Q: What surface does this minibinder cover on its target, adenylate kinase from Bacteroidota?

Target: MLNIILFGPPGAGKGTQSEKIIDRYNLTHIATGDLFRKHLGEGTELGNLAQKYMDAGNLVPDEVVIGMVDEKLKENKNNNGYIFDGFPRTVTQAKALDALLEEKGQPIAGMIALDVPEEELKKRIKERGKTSGRSDDQDDKKIENRIKVYQEETMPVAKYYDSQGKFVKVKGVGTINDIFENICSEIEKLKR

Starting binder: SGPPPRAGETPEQYRRRLAAYRLSLLLMLALIAASEDPKYDPEAVFRARLEEIVAANGALVSREEQEEKIEYYLRLHRIFAKVRAQ

Computed backbone of the complex, before any changes:
Amino acid sequence: MLNIILFGPPGAGKGTQSEKIIDRYNLTHIATGDLFRKHLGEGTELGNLAQKYMDAGNLVPDEVVIGMVDEKLKENKNNNGYIFDGFPRTVTQAKALDALLEEKGQPIAGMIALDVPEEELKKRIKERGKTSGRSDDQDDKKIENRIKVYQEETMPVAKYYDSQGKFVKVKGVGTINDIFENICSEIEKLKR
Amino acid sequence: SGPPPRAGETPEQYRRRLAAYRLSLLLMLALIAASEDPKYDPEAVFRARLEEIVAANGALVSREEQEEKIEYYLRLHRIFAKVRAQ
């Protein structure tokens, strides 16, 4: 079983790389945004509870987020492991994820962060905004803030996994295939 | 309050789903409260409130289902208690 965490700032091409990694390694994709949307769309108890916190202007508790992830992990799937996309986002979530996976005997192999210069990120986000119409993709100050928030949120989680020898940065500059091969090279090292 | 009925759902199916929702909501709120207060013992609270939970949810959620949900949320509680001890 291969369980990896993939992080990358907005504009890094994380989604494209995730698809390629899933196909190469036969992984199940877990992204908390997708879980929230599914739970809300289905009217589940966890989705409705999360909505109550968001409607009140509060952060969704880690317990609720971990509950959603645990439900996904309990699904029987014909896969070789999981890729966690933009999760965990706090050290509490990271520790709880480790505990959940320890119960299954399937620990995190590593956390991979795409490393892209800020100017390259801005360029990529603006190109995406021309086709997506997303307001966040068209405003330089909103783009810069999204990158800053990513960096601030990622640092404690990266430090937590780095302390275990489970953190690596991968240069996110080059062709899609060059970046993908760099990611795969690091995955093979993390597998030992 | 609670989720709306789904398309094609009978009133009885909806009442069962709503009862299960209320039980899970109460248990998650107890888990969150236990995480915020070290004096809060969710196992003692869950067990003391079992009769209240049964009365509030009636026969629509079986005793076996209630115990299964309680054990699930107690497992999550133990995970978060371990995390906080680190």
């Amino acid at each position: 079983m291969l369980n990896i965490i993939l992080f990358g700032p907005p504009g890094a091409g994380k989604g494209t790389q995730s698809e390629k990694i899933i196909d190469r390694y036969n992984l199940t994709h877990i992204a908390t945004g997708d879980l929230f949307r599914k739970h809300l769309g289905e009217g589940t108890e966890l989705g409705n509870l999360a909505q109550k916190y968001m409607d009140a202007g509060n952060l969704v508790p880690d317990e609720v987020v971990i509950g959603m992830v645990d439900e996904k992990l309990k699904e029987n799937k014909n896969n070789n492991g999981y890729i966690f996309d933009g999760f965990p986002r706090t050290v509490t979530q990271a520790k709880a994820l480790d505990a959940l996976l320890e119960e299954k005997g399937q620990p995190i192999a590593g956390m991979i962060a795409l490393d892209v210069p800020e100017e390259e990120l801005k360029k990529r986000i603006k190109e995406r905004g021309k086709t997506s119409g997303r307001s966040d993709d068209q405003d330089d100050k909103k783009i810069e803030n999204r990158i800053k928030v990513y960096q601030e949120e990622t640092m404690p989680v990266a430090k937590y996994y780095d302390s275990q020898g489970k953190f690596v940065k991968v240069k996110g500059v080059g062709t899609i295939n060059d970046i993908f091969e760099n990611i795969c090279s690091e995955i093979e090292k993390l597998k030992r | 309050s609670g989720p709306p009925p789904r398309a094609g759902e009978t009133p009885e199916q909806y009442r069962r789903r709503l009862a299960a929702y209320r039980l899970s909501l109460l248990l998650m709120l107890a888990l969150i409260a236990a995480s915020e207060d070290p004096k809060y013992d969710p196992e003692a609270v869950f067990r003391a409130r079992l009769e209240e939970i049964v009365a509030a949810n009636g026969a629509l959620v079986s005793r076996e289902e209630q115990e299964e949900k309680i054990e699930y949320y107690l497992r999550l509680h133990r995970i978060f208690a371990k995390v906080r001890a680190q």

A: It covers a mostly helical surface where hydrophobic patches lie among charged residues. Binder helix 1 rests against the target's E45, L49 and E63, while helix 3 reaches I66, D70 and the stretch from T92 to E103. All structures and outcomes here are computed predictions, not laboratory measurements.

Q: The starting binder is our working design. What does the mutation R75T do to it?

A: R75, on helix 3, forms salt bridges with target D70 and E103. Threonine is predicted to be very damaging. No reliable pose emerges, probably because a short, neutral side chain cannot replace those bridges.

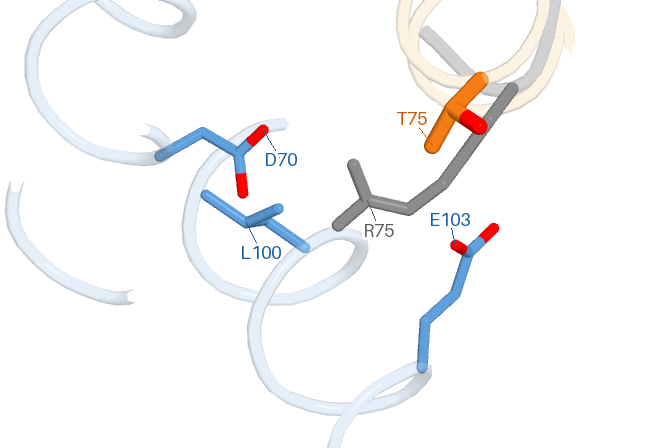
R75T is shown with the old side chain gray, the new one orange, and target D70, L100 and E103 blue. The close-ups each come from a single predicted structure, whose polar contacts are dashed; the description keeps to bonds found in a majority of the models.

Q: What about I79K?

A: I79, one turn along, lies against target A96, A99 and L100. This candidate is far inferior by the score and cannot be placed confidently. Burying a charge in that hydrophobic patch is likely costly.

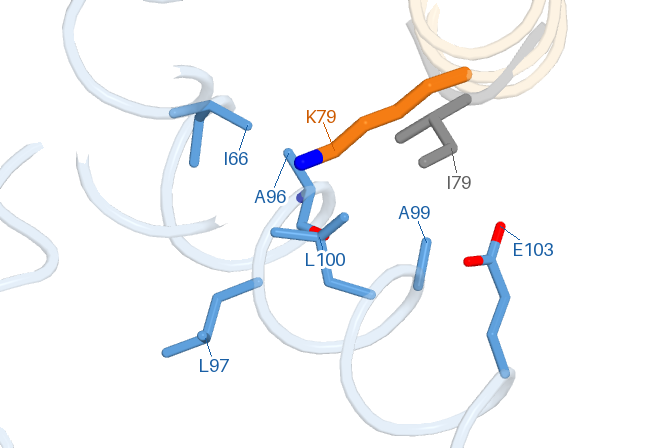
I79K is overlaid on the earlier pose, beside target A96, A99 and L100.

Q: And F80L with V83K?

A: On helix 3, F80 contacts target D62, E63, I66, T92 and A96, while V83 meets T92, K95 and A96. The pair is predicted to be damaging. The binder shifts, putting L80 against target Y53 and letting K83 hydrogen-bond to target N58. Either mutation could have unsettled the original packing.

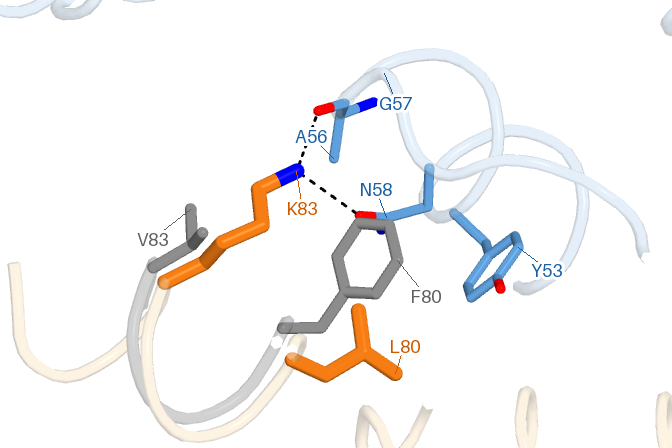
F80L and V83K appear near target Y53 and N58, with the old binder overlaid on the new pose.

Q: How do P3Y and R75N fare together?

A: P3, in a loop, grazes target G43 and N48, and R75 bridges to D70 and E103. By the score, the result is far inferior. Y3 remains peripheral, N75 only brushes target E103, and binder Y72 loses its hydrogen bond to D70, though binder Y21 gains one to N48. The missing salt bridges are the likelier cause, given R75T, but neither mutation is isolated.

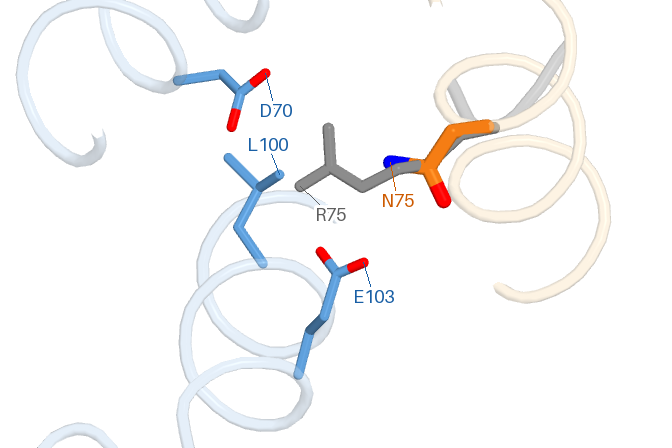
R75N is shown with target D70, L100 and E103.

Q: What happens with M28D?

A: M28, on helix 1, nestles among target L49, E63 and V64. Aspartate is predicted to be severely damaging, leaving the pose uncertain. It presumably sacrifices hydrophobic packing while bringing negative charge near E63.

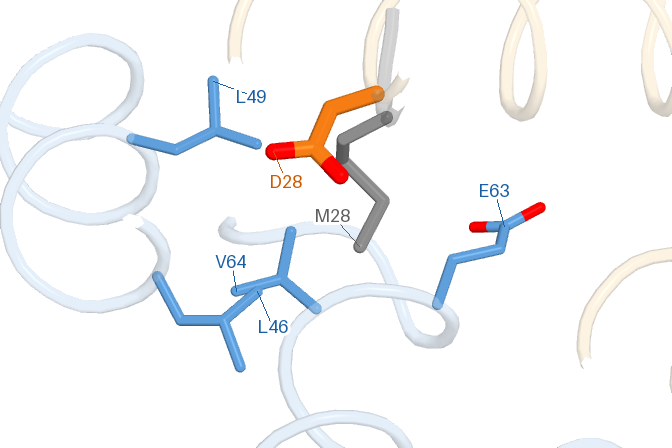
M28D is shown among target L49, E63 and V64.

Q: And S24L?

A: S24, also on helix 1, touches target E45. The candidate scores as far inferior, with no dependable pose. Leucine may be too bulky here.

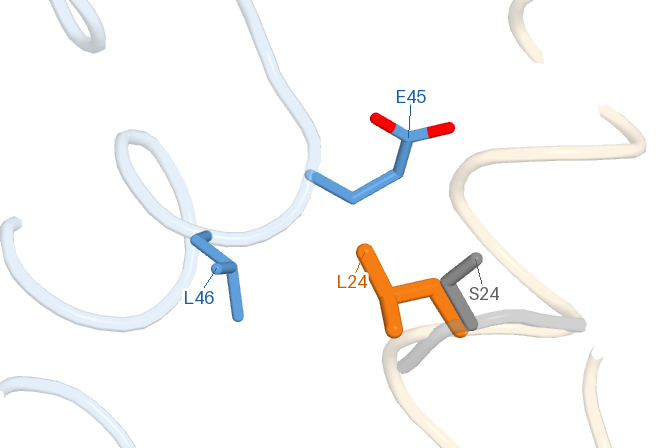
S24L appears beside target E45 and L46.

Q: What does F80R do?

A: It replaces the ring lying against target I66, A96 and their neighbors. The prediction is that this is highly damaging. No clear pose results, suggesting that charged arginine cannot reproduce the ring's packing.

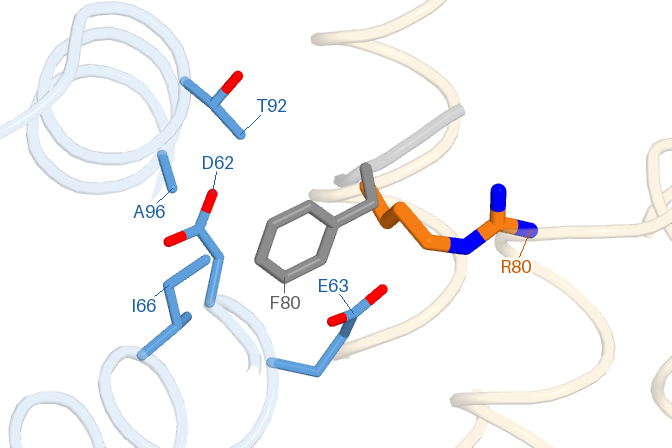
F80R is shown with target D62, E63, I66, T92 and A96.

Q: How about S24Y?

A: The serine touching target E45 becomes aromatic, and the candidate is far inferior by the score. Its placement is uncertain, as with leucine, which points to limited room.

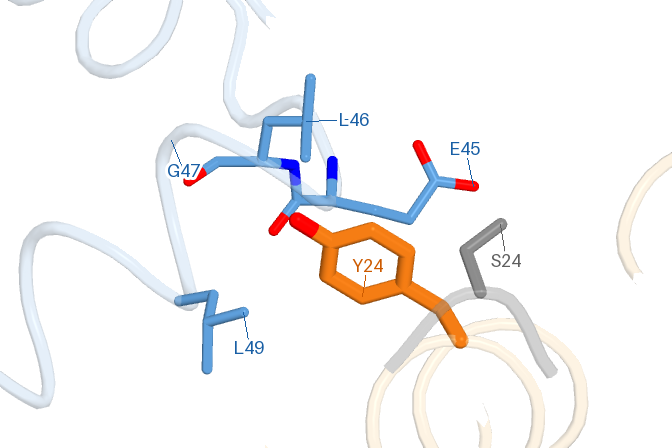
S24Y appears near target E45, L46 and L49.

Q: And F80K?

A: F80 sits against target I66 and A96, with acidic D62 and E63 alongside. Lysine is predicted to be very damaging and yields no trustworthy pose. The nearby acids apparently cannot compensate for the lost ring.

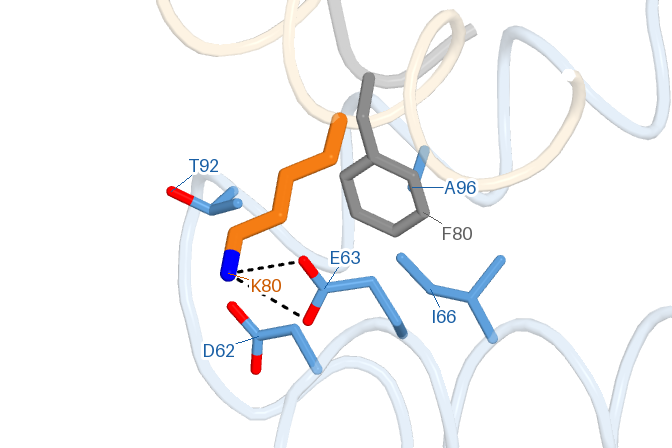
F80K is shown with target D62, E63, I66 and A96.

Q: What comes of I79E?

A: I79 covers target A96, A99 and L100. Glutamate scores as far inferior, without a settled pose. Since both charges fare badly, this patch probably needs a nonpolar partner.

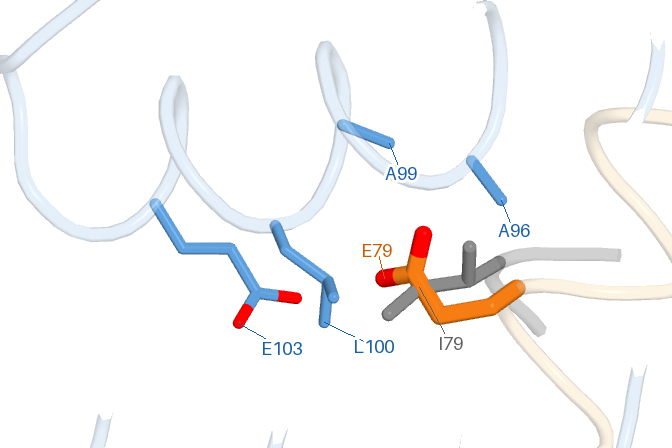
I79E is overlaid on the earlier pose, near target A96, A99, L100 and E103.

Q: What about M28F?

A: M28 contacts target L49, E63 and V64. The swap is predicted to be damaging, though less so than aspartate. F28 keeps those partners and adds L46, but binder I32 loses target E63, and binder R75 nears the like-charged target K74. The rigid ring may fit less easily than flexible methionine.

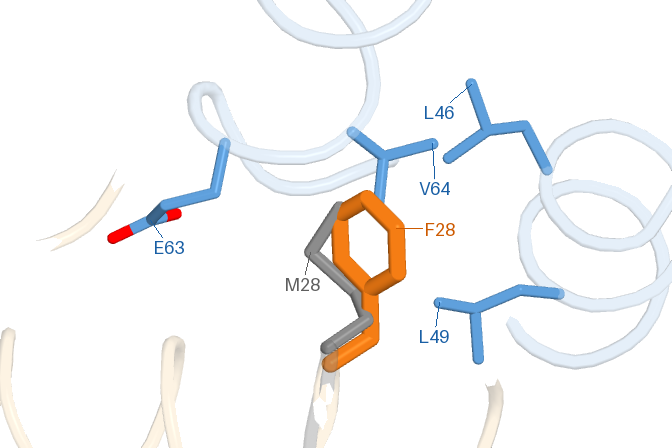
M28F is shown among target L46, L49, E63 and V64.

Q: And L31V with Y73L?

A: L31 on helix 1 leans on target E63, while Y73 on helix 3 skims L46. This candidate is far inferior by the score. With no reliable pose, the contacts cannot tell us which mutation matters.

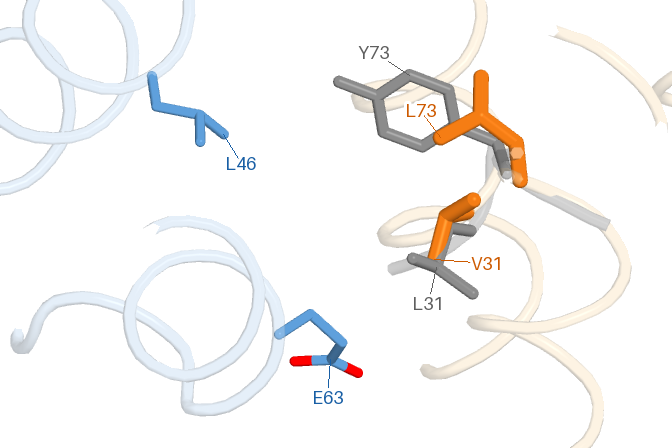
L31V and Y73L appear with target L46 and E63.

Q: What does L25E do?

A: L25, on helix 1, rests on target L49. Glutamate is predicted to be advantageous and enters the working design. E25 keeps that contact and adds a salt bridge to target K52, the likely source of the gain. Binder P3, R6 and Y21 also pick up contacts with target N48, the G43 backbone and L49, respectively, while binder Y72 loses its hydrogen bond to D70.

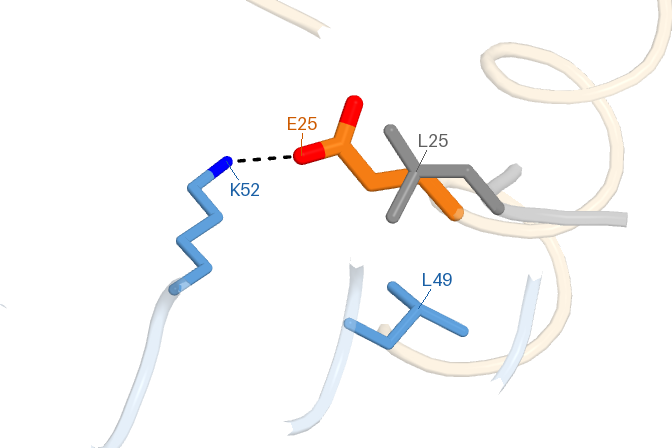
L25E is shown beside target L49 and K52.

Q: How about F80R with Q86Y?

A: F80 occupies the patch around target I66, and the terminal Q86 just reaches target K95 and Y160. Together the mutations are predicted to be severely damaging, and the pose is unresolved. F80R behaved similarly alone, so it may be sufficient explanation.

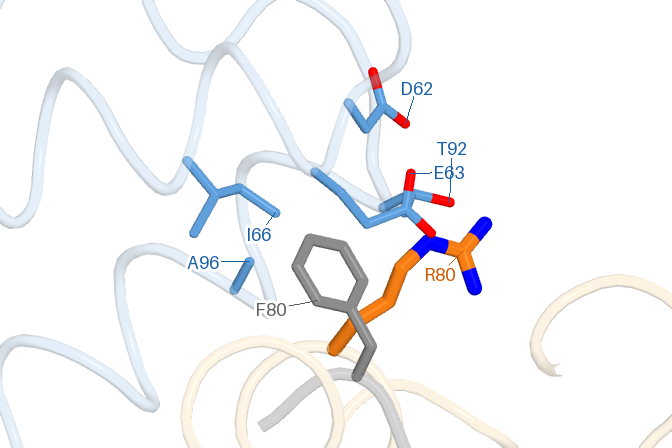
F80R appears among target D62, E63, I66 and A96.

Q: And R75K?

A: R75 bridges to target D70 and E103 but also lies near the target's positive K74 and K104. Lysine is superior by the score and joins E25 in the working design. It keeps both bridges and is no longer close to K104, perhaps easing repulsion. That reading is tentative, since binder R6 loses its hydrogen bond and binder E65 approaches the like-charged target E45.

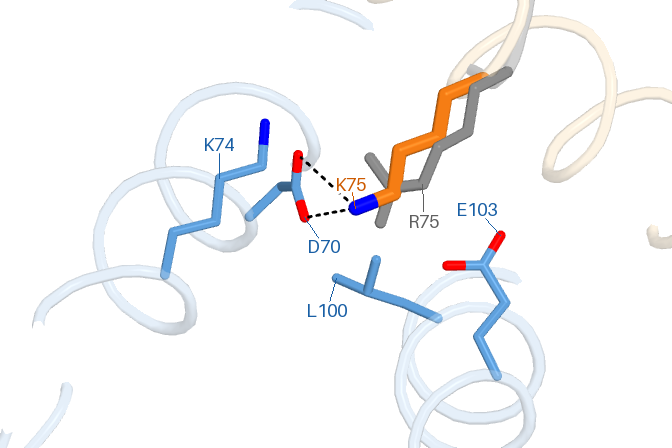
R75K is shown with target D70, K74 and E103.

Q: What happens with F80W?

A: F80 now touches target D62, E63, I66 and A96. Tryptophan is predicted to be very damaging in this candidate. Yet W80 retains those partners and adds T92, so the contacts do not explain the result.

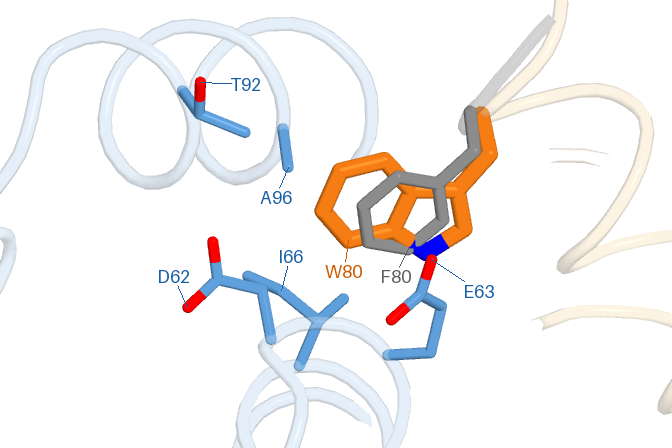
F80W is shown with target D62, E63, I66, T92 and A96.

Q: What about L31N with I32S?

A: Both helix 1 residues lie against target E63, and I32 also meets P61. The pair scores as far inferior. N31 hardly reaches E63, and S32 has no stable contact. Binder Y21, M28 and S35 lose contacts with target E45, L49 and E63, respectively, although binder R6 regains its hydrogen bond. Removing hydrophobic packing probably loosens the helix from the target.

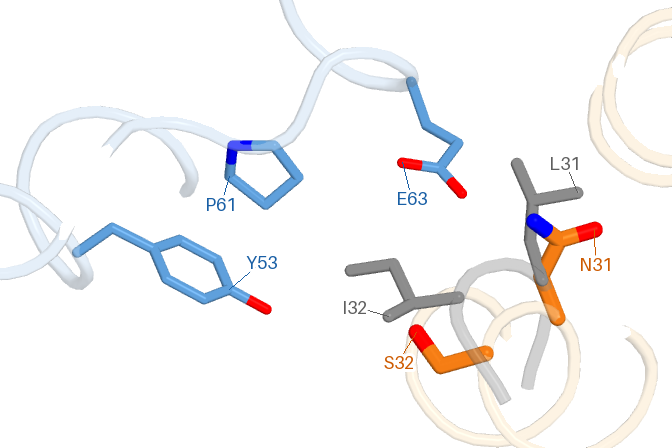
L31N and I32S appear near target Y53, P61 and E63.

Q: And S35N with F80W?

A: S35, on helix 1, hydrogen-bonds to target E63, which F80 also touches along with D62, I66 and A96. The combination is predicted to be advantageous, and both enter the working design. N35 keeps the hydrogen bond, and W80 adds target T92. Binder Y21 and L29 gain packing against target T44 and L49, and binder Y72 recovers its bond to D70, while binder S24 and K69 lose polar links to target E45. Since F80W alone was far inferior, S35N makes the difference alongside tryptophan, perhaps by adjusting how the helices sit. Its effect alone is unknown.

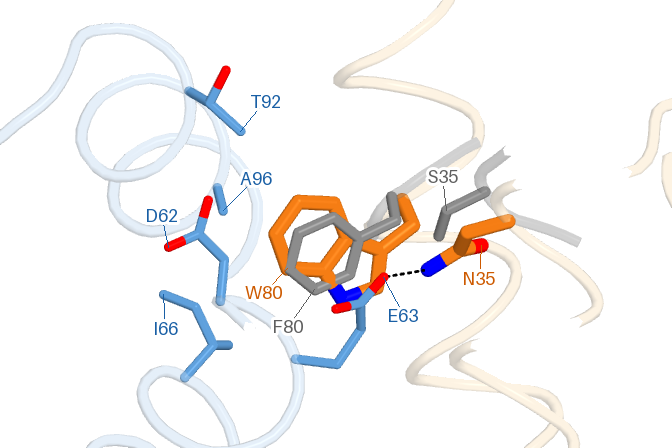
S35N and F80W are shown with target D62, E63, I66, T92 and A96.

Q: Which design is best overall?

A: The one carrying L25E, S35N, R75K and F80W. It is far superior to the start by the score, with a confidently predicted interface.

Final binder: SGPPPRAGETPEQYRRRLAAYRLSELLMLALIAANEDPKYDPEAVFRARLEEIVAANGALVSREEQEEKIEYYLKLHRIWAKVRAQ

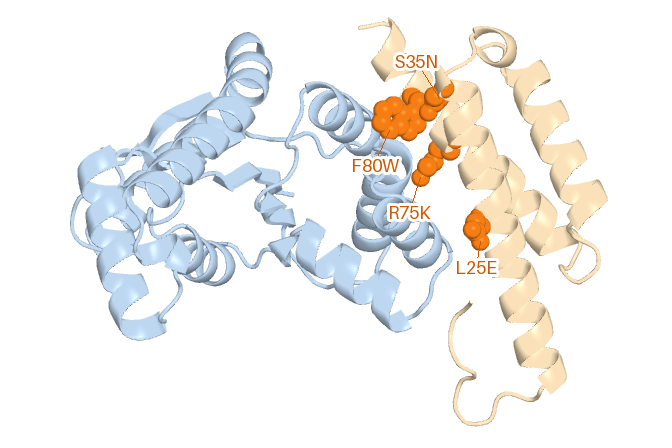
The final complex shows the target in pale blue and the binder in pale orange, with mutated side chains as orange spheres.

Q: So what does this target want from a binder?

A: On binder helix 1, the predictions favor a small residue at 24, glutamate at 25 facing target K52, methionine at 28, hydrophobic packing from the 31 and 32 pair, and a hydrogen-bond donor at 35 for target E63. On helix 3, they favor a positive charge at 75 facing target D70, preferably lysine, a nonpolar residue at 79, and an aromatic ring at 80, with tryptophan favored only alongside N35. They disfavor bulk at 24, aspartate or phenylalanine at 28, short neutral residues at 75, and charges at 79 or 80.